# Mutations on a Three-Helix Minibinder: A Study Guide

The target is a DUF2470 domain-containing protein from Mycobacteriales, and the sequence shown may be a single domain of it. The binder is a 64-residue minibinder.

Target sequence: MQTTTSVIPAPTTAERVRTALIRADTTQLAIDGLRSTPHLGSSSPRRRAGRGGRRRGQPPRRTRLAVRQRRHPAMLELTDHSPIALRNPVRSLIWLSGALRPVEHPRRVAAEIAEILPHPELLDVGHRSELLCLTLDSVVAADTTGAEAVDVADVLDAAPDPFAALETGWLQHLEEDHADIVRQIARRIPPAHRGGRIRPLGLDRYGLRLRVESEGDDHDVRIPFHEPVDDPAALSRALRLLVGCPFRNGLPPRT

Starting binder sequence: MSAAELAKSYQEREREREDDDDDDDDFDEEYLELMYNMLLSLNSGDSEDANKLGKFLYRRKRRQ

In silico complex, binder last:
């Protein structure tokens, strides 16, 4: 007999980060030393007080030259927006911090990337553009509940959710055509946390996420499937099981 | 300074400086400070302050 532990089925934070890397639609980059000499260990939280004036005697330098010759501390922010019009459209933020380095053989690497993920900007690599690699030192994820640090090794070992590419269509369909289904699944939210407008937020192999747009604040609730699913037919069936209607419409239980 | 007081301070300063015409799509200076303070809080084990800063940064992004 195989006994499953009572662990609530949910993605790890590392899995959520990998999934968000596929879904994120906005990226922003901050390079330490973008306006001055790069510097690790500056203790000032203020740009004007801590970093901007320290290297007055240096001649002007191109930031790209500094990045090409040594590691530059940098942080990348990825924003994962909801595909439906939520009151607060950001589902999560991911911060990747580490060091930027020029890629060895940048035109070859750009060609390899283009085979998987074609972007016109890859044609400029080696001419007007440089290809940089961010070597990760830390990963932080944030959402309505706050921020959480994630081990880099865990992120590198994790896989994204198998439905990451399909999620947008499913969420839009739930919002536009199946508000009744969302409302019925929302009955699984504890009453103390159910006050507000309920919106579909996320869908993965482990369950459905809902956003509760409450008075003054938003919070997110996960409604787990009975067990994880791995293909679209199973996903559809798992969603129907969450509805939990006590009166079936007479259809026999079939796969 | 607590994470909530820092976030409120940035919110007030942002209202006073909203017309900075920067066509750069990098972070503004005040947002960067909040991000680095959040990282400092996480590294020092102060998860309560980090969570508050993370919530503030999350809400600030609601405008895109």
């Amino acid at each position: 007999m195989q006994t499953t532990t009572s662990v609530i089925p949910a993605p790890t934070t590392a899995e959520r980060v990998r999934t968000a890397l596929i879904r994120a639609d906005t990226t922003q980059l901050a390079i330490d030393g973008l306006r001055s000499t790069p510097h690790l260990g500056s203790s000032s939280p203020r740009r004007r007080a801590g970093r901007g004036g320290r290297r007055r005697g240096q001649p002007p330098r191109r930031t790209r030259l500094a990045v090409r010759q040594r590691r530059h501390p940098a942080m990348l922010e990825l924003t994962d927006h909801s595909p439906i019009a939520l009151r607060n459209p950001v589902r999560s933020l991911i911060w990747l911090s580490g060091a930027l380095r020029p890629v060895e053989h940048p035109r070859r690497v750009a060609a390899e990337i283009a085979e998987i993920l074609p972007h016109p900007e890859l044609l400029d690599v080696g001419h007007r553009s440089e290809l940089l690699c961010l070597t990760l030192d830390s990963v932080v994820a944030a959402d309505t509940t706050g921020a959480e640090a994630v081990d880099v090794a865990d992120v590198l070992d994790a896989a994204p959710d198998p439905f990451a590419a399909l999620e947008t269509g499913w969420l839009q369909h739930l919002e536009e055509d199946h508000a009744d289904i969302v409302r019925q699944i929302a009955r699984r939210i504890p009453p103390a946390h159910r006050g507000g407008r309920i919106r579909p937020l996320g869908l993965d192999r482990y369950g459905l996420r809902l956003r509760v747009e409450s008075e003054g604040d938003d919070h997110d609730v996960r409604i787990p499937f009975h067990e994880p699913v791995d293909d679209p037919a199973a996903l559809s069936r798992a969603l129907r099981l969450l509805v939990g209607c006590p009166f079936r419409n007479g259809l026999p239980p079939r796969t | 300074m607590s994470a909530a007081e820092l976030a409120k301070s940035y919110q007030e300063r942002e209202r006073e400086r909203e017309d900075d015409d920067d066509d750069d799509d990098d972070f503004d200076e005040e947002y960067l400070e909040l991000m680095y303070n959040m990282l400092l809080s996480l590294n020092s084990g102060d998860s309560e302050d980090a969570n508050k800063l993370g919530k503030f940064l999350y809400r600030r992004k609601r405008r895109q």

The structures and binding outcomes here are all computed by a prediction model; none is measured.

The site on the target is built from strands and loops. In the starting pose, target residues Met75, Trp95 and Val140 offer greasy surface, Glu77 adds a negative charge, and Val90, Asp143 and Thr144 lie towards one side. The binder covers them with a loop around Phe27, with helix 2 (including Tyr31, Met35, Met38, Leu39 and Leu42) and with helix 3 (including Asn51, Lys55, Leu57, Tyr58, Lys61 and Arg62). The starting design is the first template. Each round mutates the current template, and a variant replaces it only if it is predicted to bind better.

## Round 1: L39A + L42Y + R59K

On helix 2 of the template, Leu39 packs against target Met75 and Leu42 against target Val140. On helix 3, Arg59 forms a salt bridge with target Asp217.

Is the L39A + L42Y + R59K variant worth synthesizing if my goal is tighter predicted binding?

Probably not; predicted binding looks about the same, and the template stays. Tyr42 reaches target Val140 and Ala149, but Ala39 only grazes Met75 and Ser97, and Lys59 loses the salt bridge. A plausible reading is that the larger side chain at 42 offsets the smaller one at 39, though the three mutations cannot be separated.

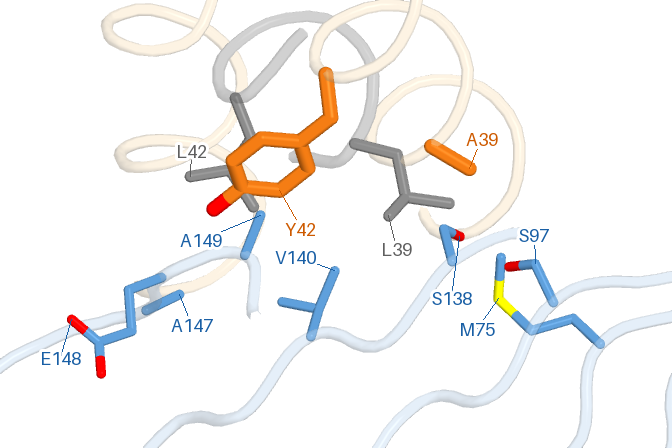
Close-up of L42Y and L39A, with the old side chains gray, the new ones orange and target residues, including Met75, Val140 and Ala149, blue. Dashes in these pictures mark polar contacts in a single prediction; some don't hold up in repeat predictions, and the text doesn't count them.

## Round 2: K55R

Lys55, in helix 3 of the template, packs on target Thr144, Thr145 and Gly146.

In a hypothetical where the template acquires K55R, which direction would predicted binding move?

Probably nowhere; it is predicted to stay flat, so the template is kept. Arg55 has only glancing contact with target Gly146 and Ala147. Both side chains are long and positively charged, which may be why the swap matters so little.

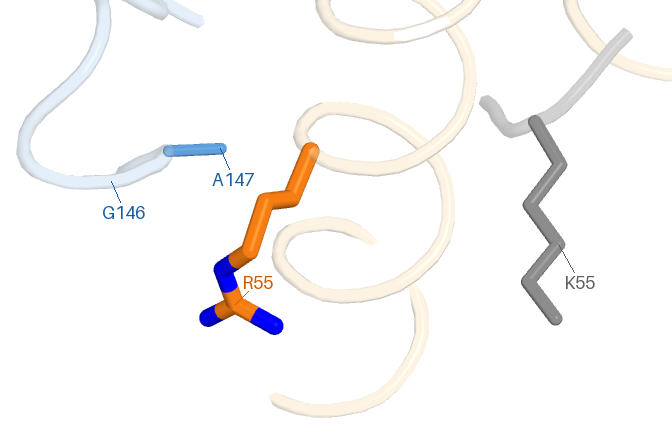
Close-up of K55R beside target residues Gly146 and Ala147.

## Round 3: L39F + L42M + Y58M

Leu39 and Leu42 are back in play, touching target Met75 and Val140. Tyr58, on helix 3, uses its side chain to hydrogen-bond to the backbone of target Val90. It also hydrogen-bonds to target Arg211 and packs on Val90, Asp143 and Thr144.

I hope you don't mind my asking, but does L39F + L42M + Y58M reduce how well the binder is predicted to hold onto the target?

No, the hold is predicted to become firmer, and this variant is the new template. The pose shifts. Phe39 now spreads over target Met75, Trp95, Leu96, Ser97, Ser138 and Val140, Met42 covers Ser138, Val140 and Ala149, and Met58 packs on Val90, Leu93, Ala142 and Asp143. Elsewhere, binder Leu32 gains packing on Ala30, and Asn43 a hydrogen bond to Ser138. Broader nonpolar contact probably outweighs the lost hydrogen bonds, but credit belongs to the trio, not to any one member.

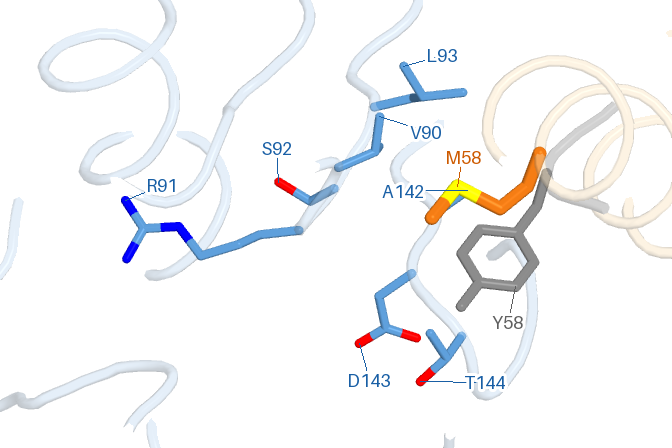
Close-up of Y58M near target residues Val90, Leu93, Ala142 and Asp143.

## Round 4: F27D

Phe27 sits in the loop before helix 2 and packs on target Gln28, Leu29, Ala30 and Glu77.

Is the F27D variant worth synthesizing if my goal is tighter predicted binding?

No, it is predicted to bind less well, and the template stands. Asp27 keeps no lasting contact with the target, the pose shifts, and binder Lys61 loses its hydrogen bond to target Gln28. The likely reason is that a small, charged side chain cannot replace a large aromatic one on this patch, where target Glu77 is also negative.

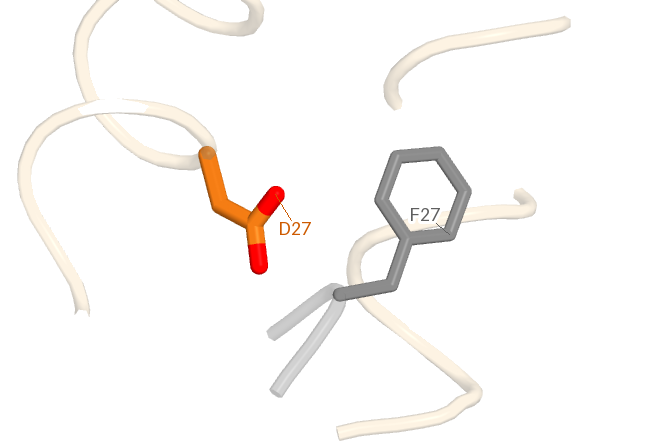
Close-up of F27D, with no target residue close enough to be drawn.

## Round 5: N51I + R63M

Asn51, on helix 3, uses its side chain to hydrogen-bond to the backbone of target Ala147 and also packs on that residue. Arg63, further along the helix, merely brushes target Asn88.

In a hypothetical where the template acquires N51I + R63M, which direction would predicted binding move?

Upward, most likely, and by a large predicted margin; this variant becomes the template. Ile51 packs on target Ala147, Glu148 and Ala149, while Met63 has no stable contact. Ile51 may suit the two alanines because it is nonpolar. Still, the whole pose is different, and the mutations arrive together, so the size of the gain cannot be pinned on residue 51 alone.

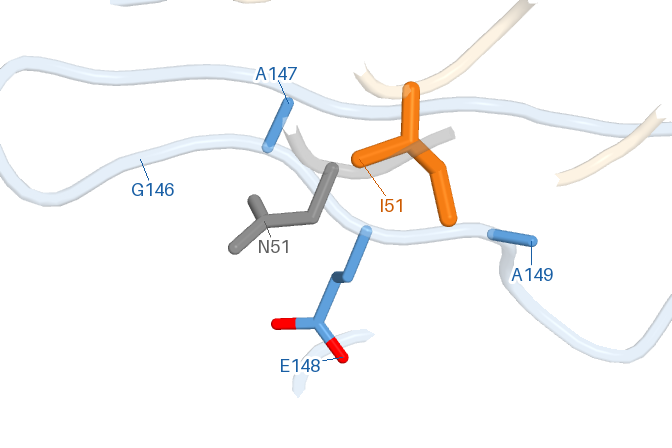
Close-up of N51I beside target residues Gly146, Ala147, Glu148 and Ala149.

## Round 6: Y31L + L57M + M58Q

In the new pose, Tyr31 on helix 2 hydrogen-bonds to target Glu77 and packs on it. On helix 3, Leu57 packs on target Trp95, and Met58 on Val90, Ser92, Leu93, Ala142 and Asp143.

I hope you don't mind my asking, but does Y31L + L57M + M58Q reduce how well the binder is predicted to hold onto the target?

Yes, the hold is predicted to be much reduced, and the template is unchanged. The model finds no pose it trusts, so there are no new contacts to read. Leucine cannot make tyrosine's hydrogen bond, and glutamine brings polarity to a largely nonpolar spot; either could contribute.

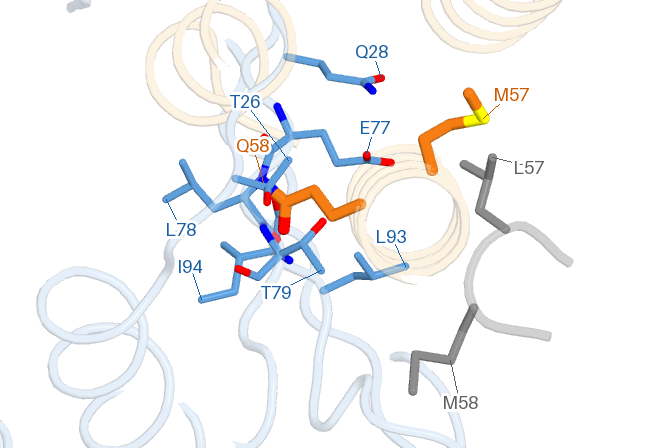
Close-up of M58Q and L57M, with target residues including Glu77, Thr79 and Leu93.

## Round 7: S2F

Ser2, near the start of the binder, just reaches target Ile113.

Is the S2F variant worth synthesizing if my goal is tighter predicted binding?

Probably not; predicted binding looks unchanged, and so is the template. Phe2 makes only marginal contact with target Leu156. The pose shifts, Tyr31 stops packing on target Glu77, and binder Glu12 is no longer close to the like-charged target Glu121. A large aromatic ring probably adds little where it finds so little to touch.

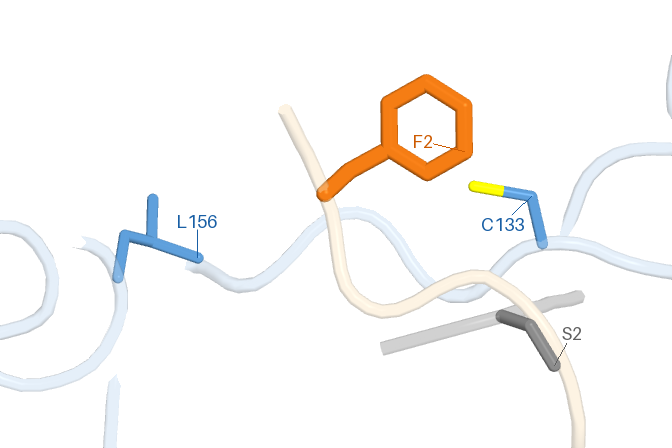
Close-up of S2F near target residues Cys133 and Leu156.

## Round 8: L32D + M42Q

Both mutations fall on helix 2. Leu32 has no steady target contact in the template, whereas Met42 packs on target Met75, Trp95, Ser97, Ser138, Val139 and Val140.

In a hypothetical where the template acquires L32D + M42Q, which direction would predicted binding move?

Downward, most likely, and far; the template remains. No reliable pose emerges to show why. Polar glutamine is probably a poor match for the nonpolar surroundings of Met42, but L32D may share the blame.

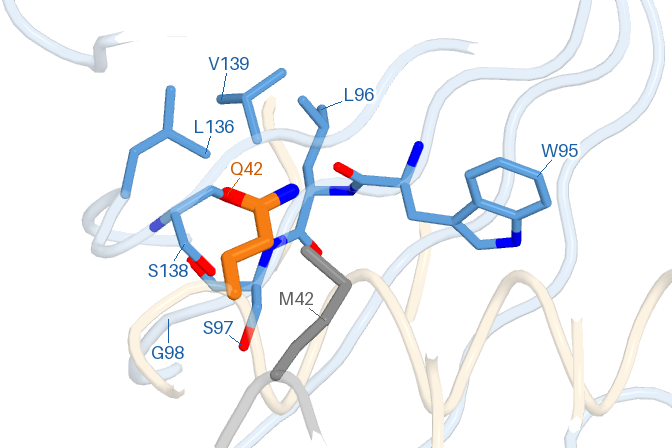
Close-up of M42Q, with target residues including Trp95, Ser97, Ser138 and Val139.

## Round 9: A3I + F39I

Ala3, on helix 1, packs on target Cys133. Phe39, on helix 2, packs on target Ala30, Ile31, Asp32, Pro73, Ala74 and Met75.

I hope you don't mind my asking, but does A3I + F39I reduce how well the binder is predicted to hold onto the target?

Yes, the hold is predicted to weaken greatly, and the template is retained. Again the model offers no dependable pose. Isoleucine is nonpolar but smaller than phenylalanine and lacks its ring, so it may fill the site at 39 less well; A3I could also matter.

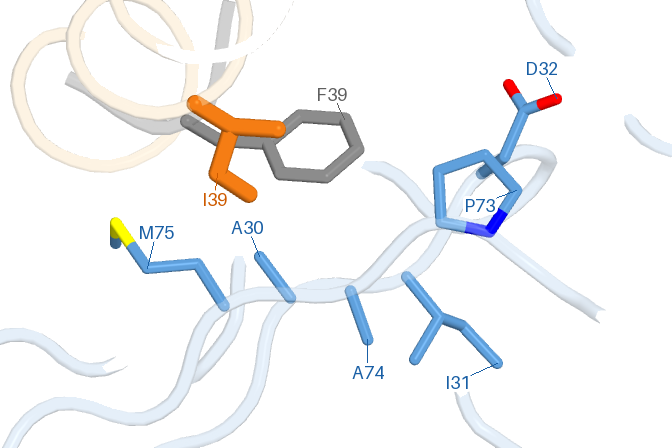
Close-up of F39I among target residues Ala30, Ile31, Asp32, Pro73, Ala74 and Met75.

## Round 10: Y10V + E14Y + K61W

On helix 1, Tyr10 packs on target Leu29, and Glu14 has no settled contact. On helix 3, Lys61 forms a salt bridge with target Glu77 and packs on Val90 and Leu93.

Is the Y10V + E14Y + K61W variant worth synthesizing if my goal is tighter predicted binding?

No, its predicted binding is weaker, and the template holds its place. Val10 loses touch with the target, Tyr14 only skims Pro38 and Leu40, and Trp61 keeps just Val90. The pose shifts, also costing binder Leu6, Tyr31 and Ile51 their packing on target Leu76, Glu77 and Ala149 respectively. Uncharged tryptophan cannot make lysine's salt bridge, a probable part of the loss.

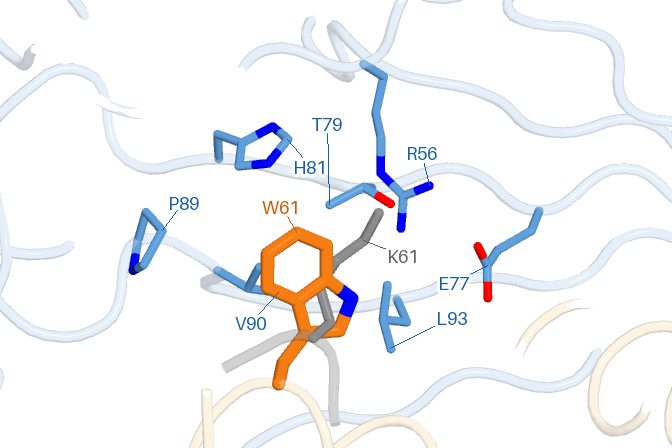
Close-up of K61W, with target residues including Glu77, Val90 and Leu93.

## Round 11: M35K + F39V + A50F

Met35, on helix 2, packs on target Met75 and Glu77, while Phe39 covers the patch from Ala30 to Met75 described in Round 9. Ala50, on helix 3, lightly touches target Val140.

In a hypothetical where the template acquires M35K + F39V + A50F, which direction would predicted binding move?

Downward, most likely, and steeply, so the template is not replaced. With no trustworthy pose, the contacts cannot say which mutation does the harm. Valine's smaller size at 39 is one plausible contributor.

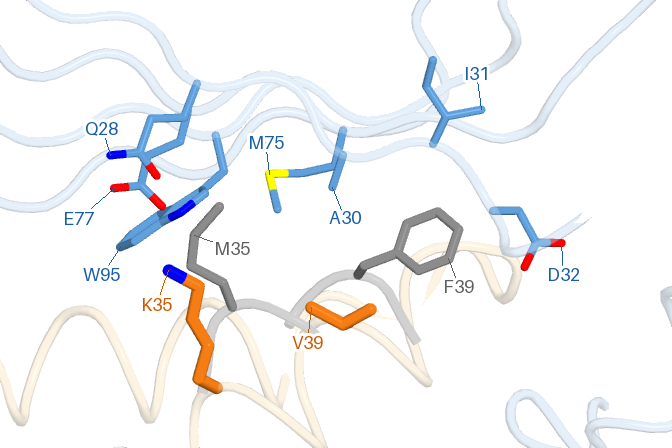
Close-up of F39V and M35K, with target residues including Ala30, Met75, Glu77 and Trp95.

## Round 12: L6H + Y31R

Leu6, on helix 1, packs on target Leu76. Tyr31 has its hydrogen bond to target Glu77 and packs there too.

I hope you don't mind my asking, but does L6H + Y31R reduce how well the binder is predicted to hold onto the target?

Yes, the hold is predicted to be far poorer, and the template carries on. Arginine's positive charge might seem suited to negative Glu77, yet the model reaches no confident arrangement. The contacts therefore leave the result unexplained.

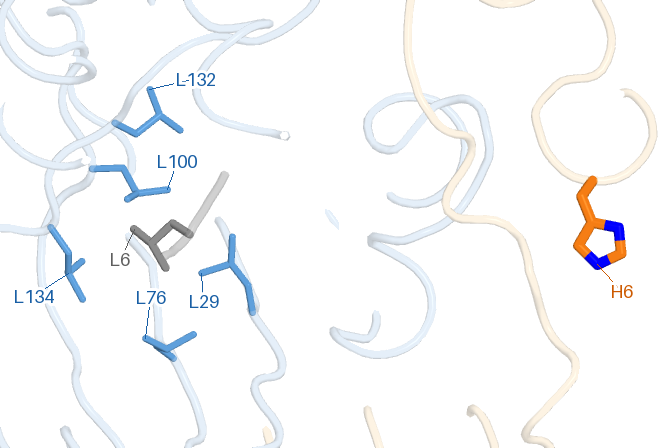
Close-up of L6H, with target residues including Leu29, Leu76 and Leu100.

## Round 13: Y31F

Tyr31 now changes alone. Phenylalanine keeps the aromatic ring and removes only the hydroxyl group.

Is the Y31F variant worth synthesizing if my goal is tighter predicted binding?

No, it is predicted to bind far less well, and the template is untouched. No firm pose is predicted, but since the hydroxyl is the only thing removed, its hydrogen bond to target Glu77 is the likely loss. Rounds 6 and 12, which also replace Tyr31, fit that reading.

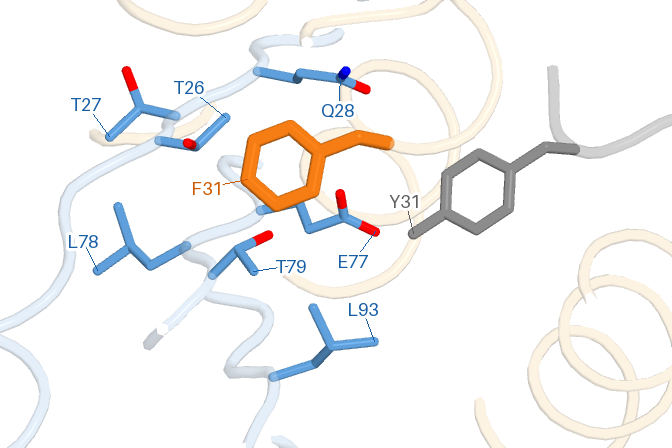
Close-up of Y31F, with target residues including Gln28, Glu77 and Thr79.

## Round 14: M35F

Met35 returns by itself, packing on target Met75 and Glu77.

In a hypothetical where the template acquires M35F, which direction would predicted binding move?

Upward, most likely, and this variant becomes the template. Phe35 packs on target Gln28, Ala30, Met75 and Glu77. The shifted pose gives up binder Leu6's packing on target Leu76 and Tyr10's on Leu29, along with the like-charge proximity of binder Glu12 to target Glu121. The larger aromatic side chain probably repays those losses with its wider contact.

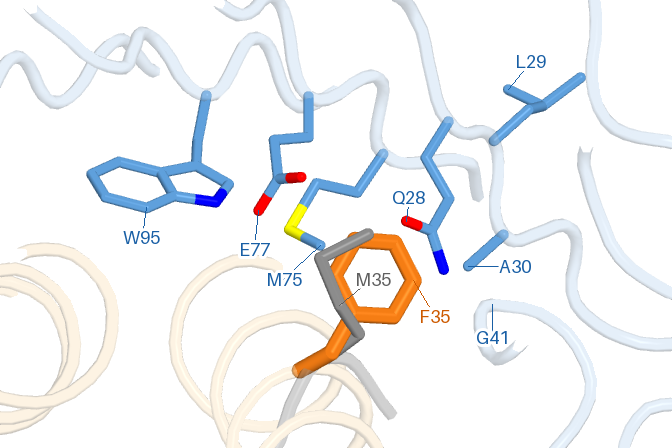
Close-up of M35F, with target residues including Gln28, Ala30, Met75 and Glu77.

## Round 15: D46E + R62M

Asp46 lies in a loop without lasting target contact. Arg62, on helix 3, packs on target Thr144.

I hope you don't mind my asking, but does D46E + R62M reduce how well the binder is predicted to hold onto the target?

No, the hold is predicted to be unaffected, and the template stays. Glu46 still finds no partner. Met62 packs on target Asn88, Thr144, Arg211 and Asp218, but binder Lys61 loses its salt bridge with Glu77 and its packing on Thr79. The gains and losses may roughly cancel.

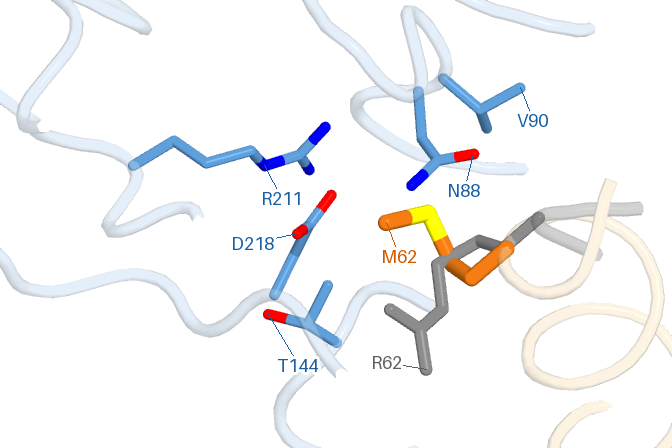
Close-up of R62M beside target residues Asn88, Val90, Thr144, Arg211 and Asp218.

## The best design

The best design is the template from Round 14, carrying M35F, L39F, L42M, N51I, Y58M and R63M. It is predicted to bind far better than the starting design.

Final binder sequence: MSAAELAKSYQEREREREDDDDDDDDFDEEYLELFYNMFLSMNSGDSEDAIKLGKFLMRRKRMQ

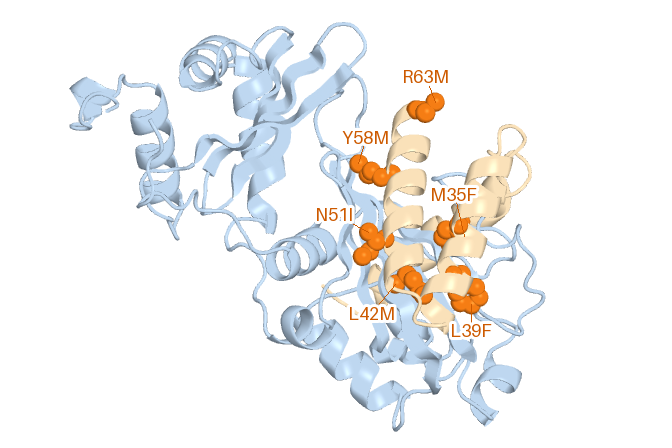
The whole final complex, with the target pale blue, the binder pale orange and the side chains that differ from the start shown as orange spheres.

## What this target wants from a binder

The predictions favor a helix 2 with a broad nonpolar face and one precise polar contact. Position 31 wants tyrosine: leucine, arginine and phenylalanine all accompany steep predicted losses, and phenylalanine does so alone. Position 35 favors phenylalanine over methionine, the clearest single gain. Phenylalanine also looks best at 39, where isoleucine and valine appear only in failing combinations, and methionine suits 42, where glutamine does likewise.

On helix 3, isoleucine at 51 and methionine at 58 belong to improving combinations, so their separate worth is likely but unproven. Lysine at 61 seems worth keeping for target Glu77, though its replacement is tested only in company. Positions 55 and 62 look tolerant.

Avoid placing polar or charged side chains against the nonpolar patch around target Met75, Trp95 and Val140. Phe27 matters in the early pose, but it is not among the final design's main contacts, so that lesson may not carry over.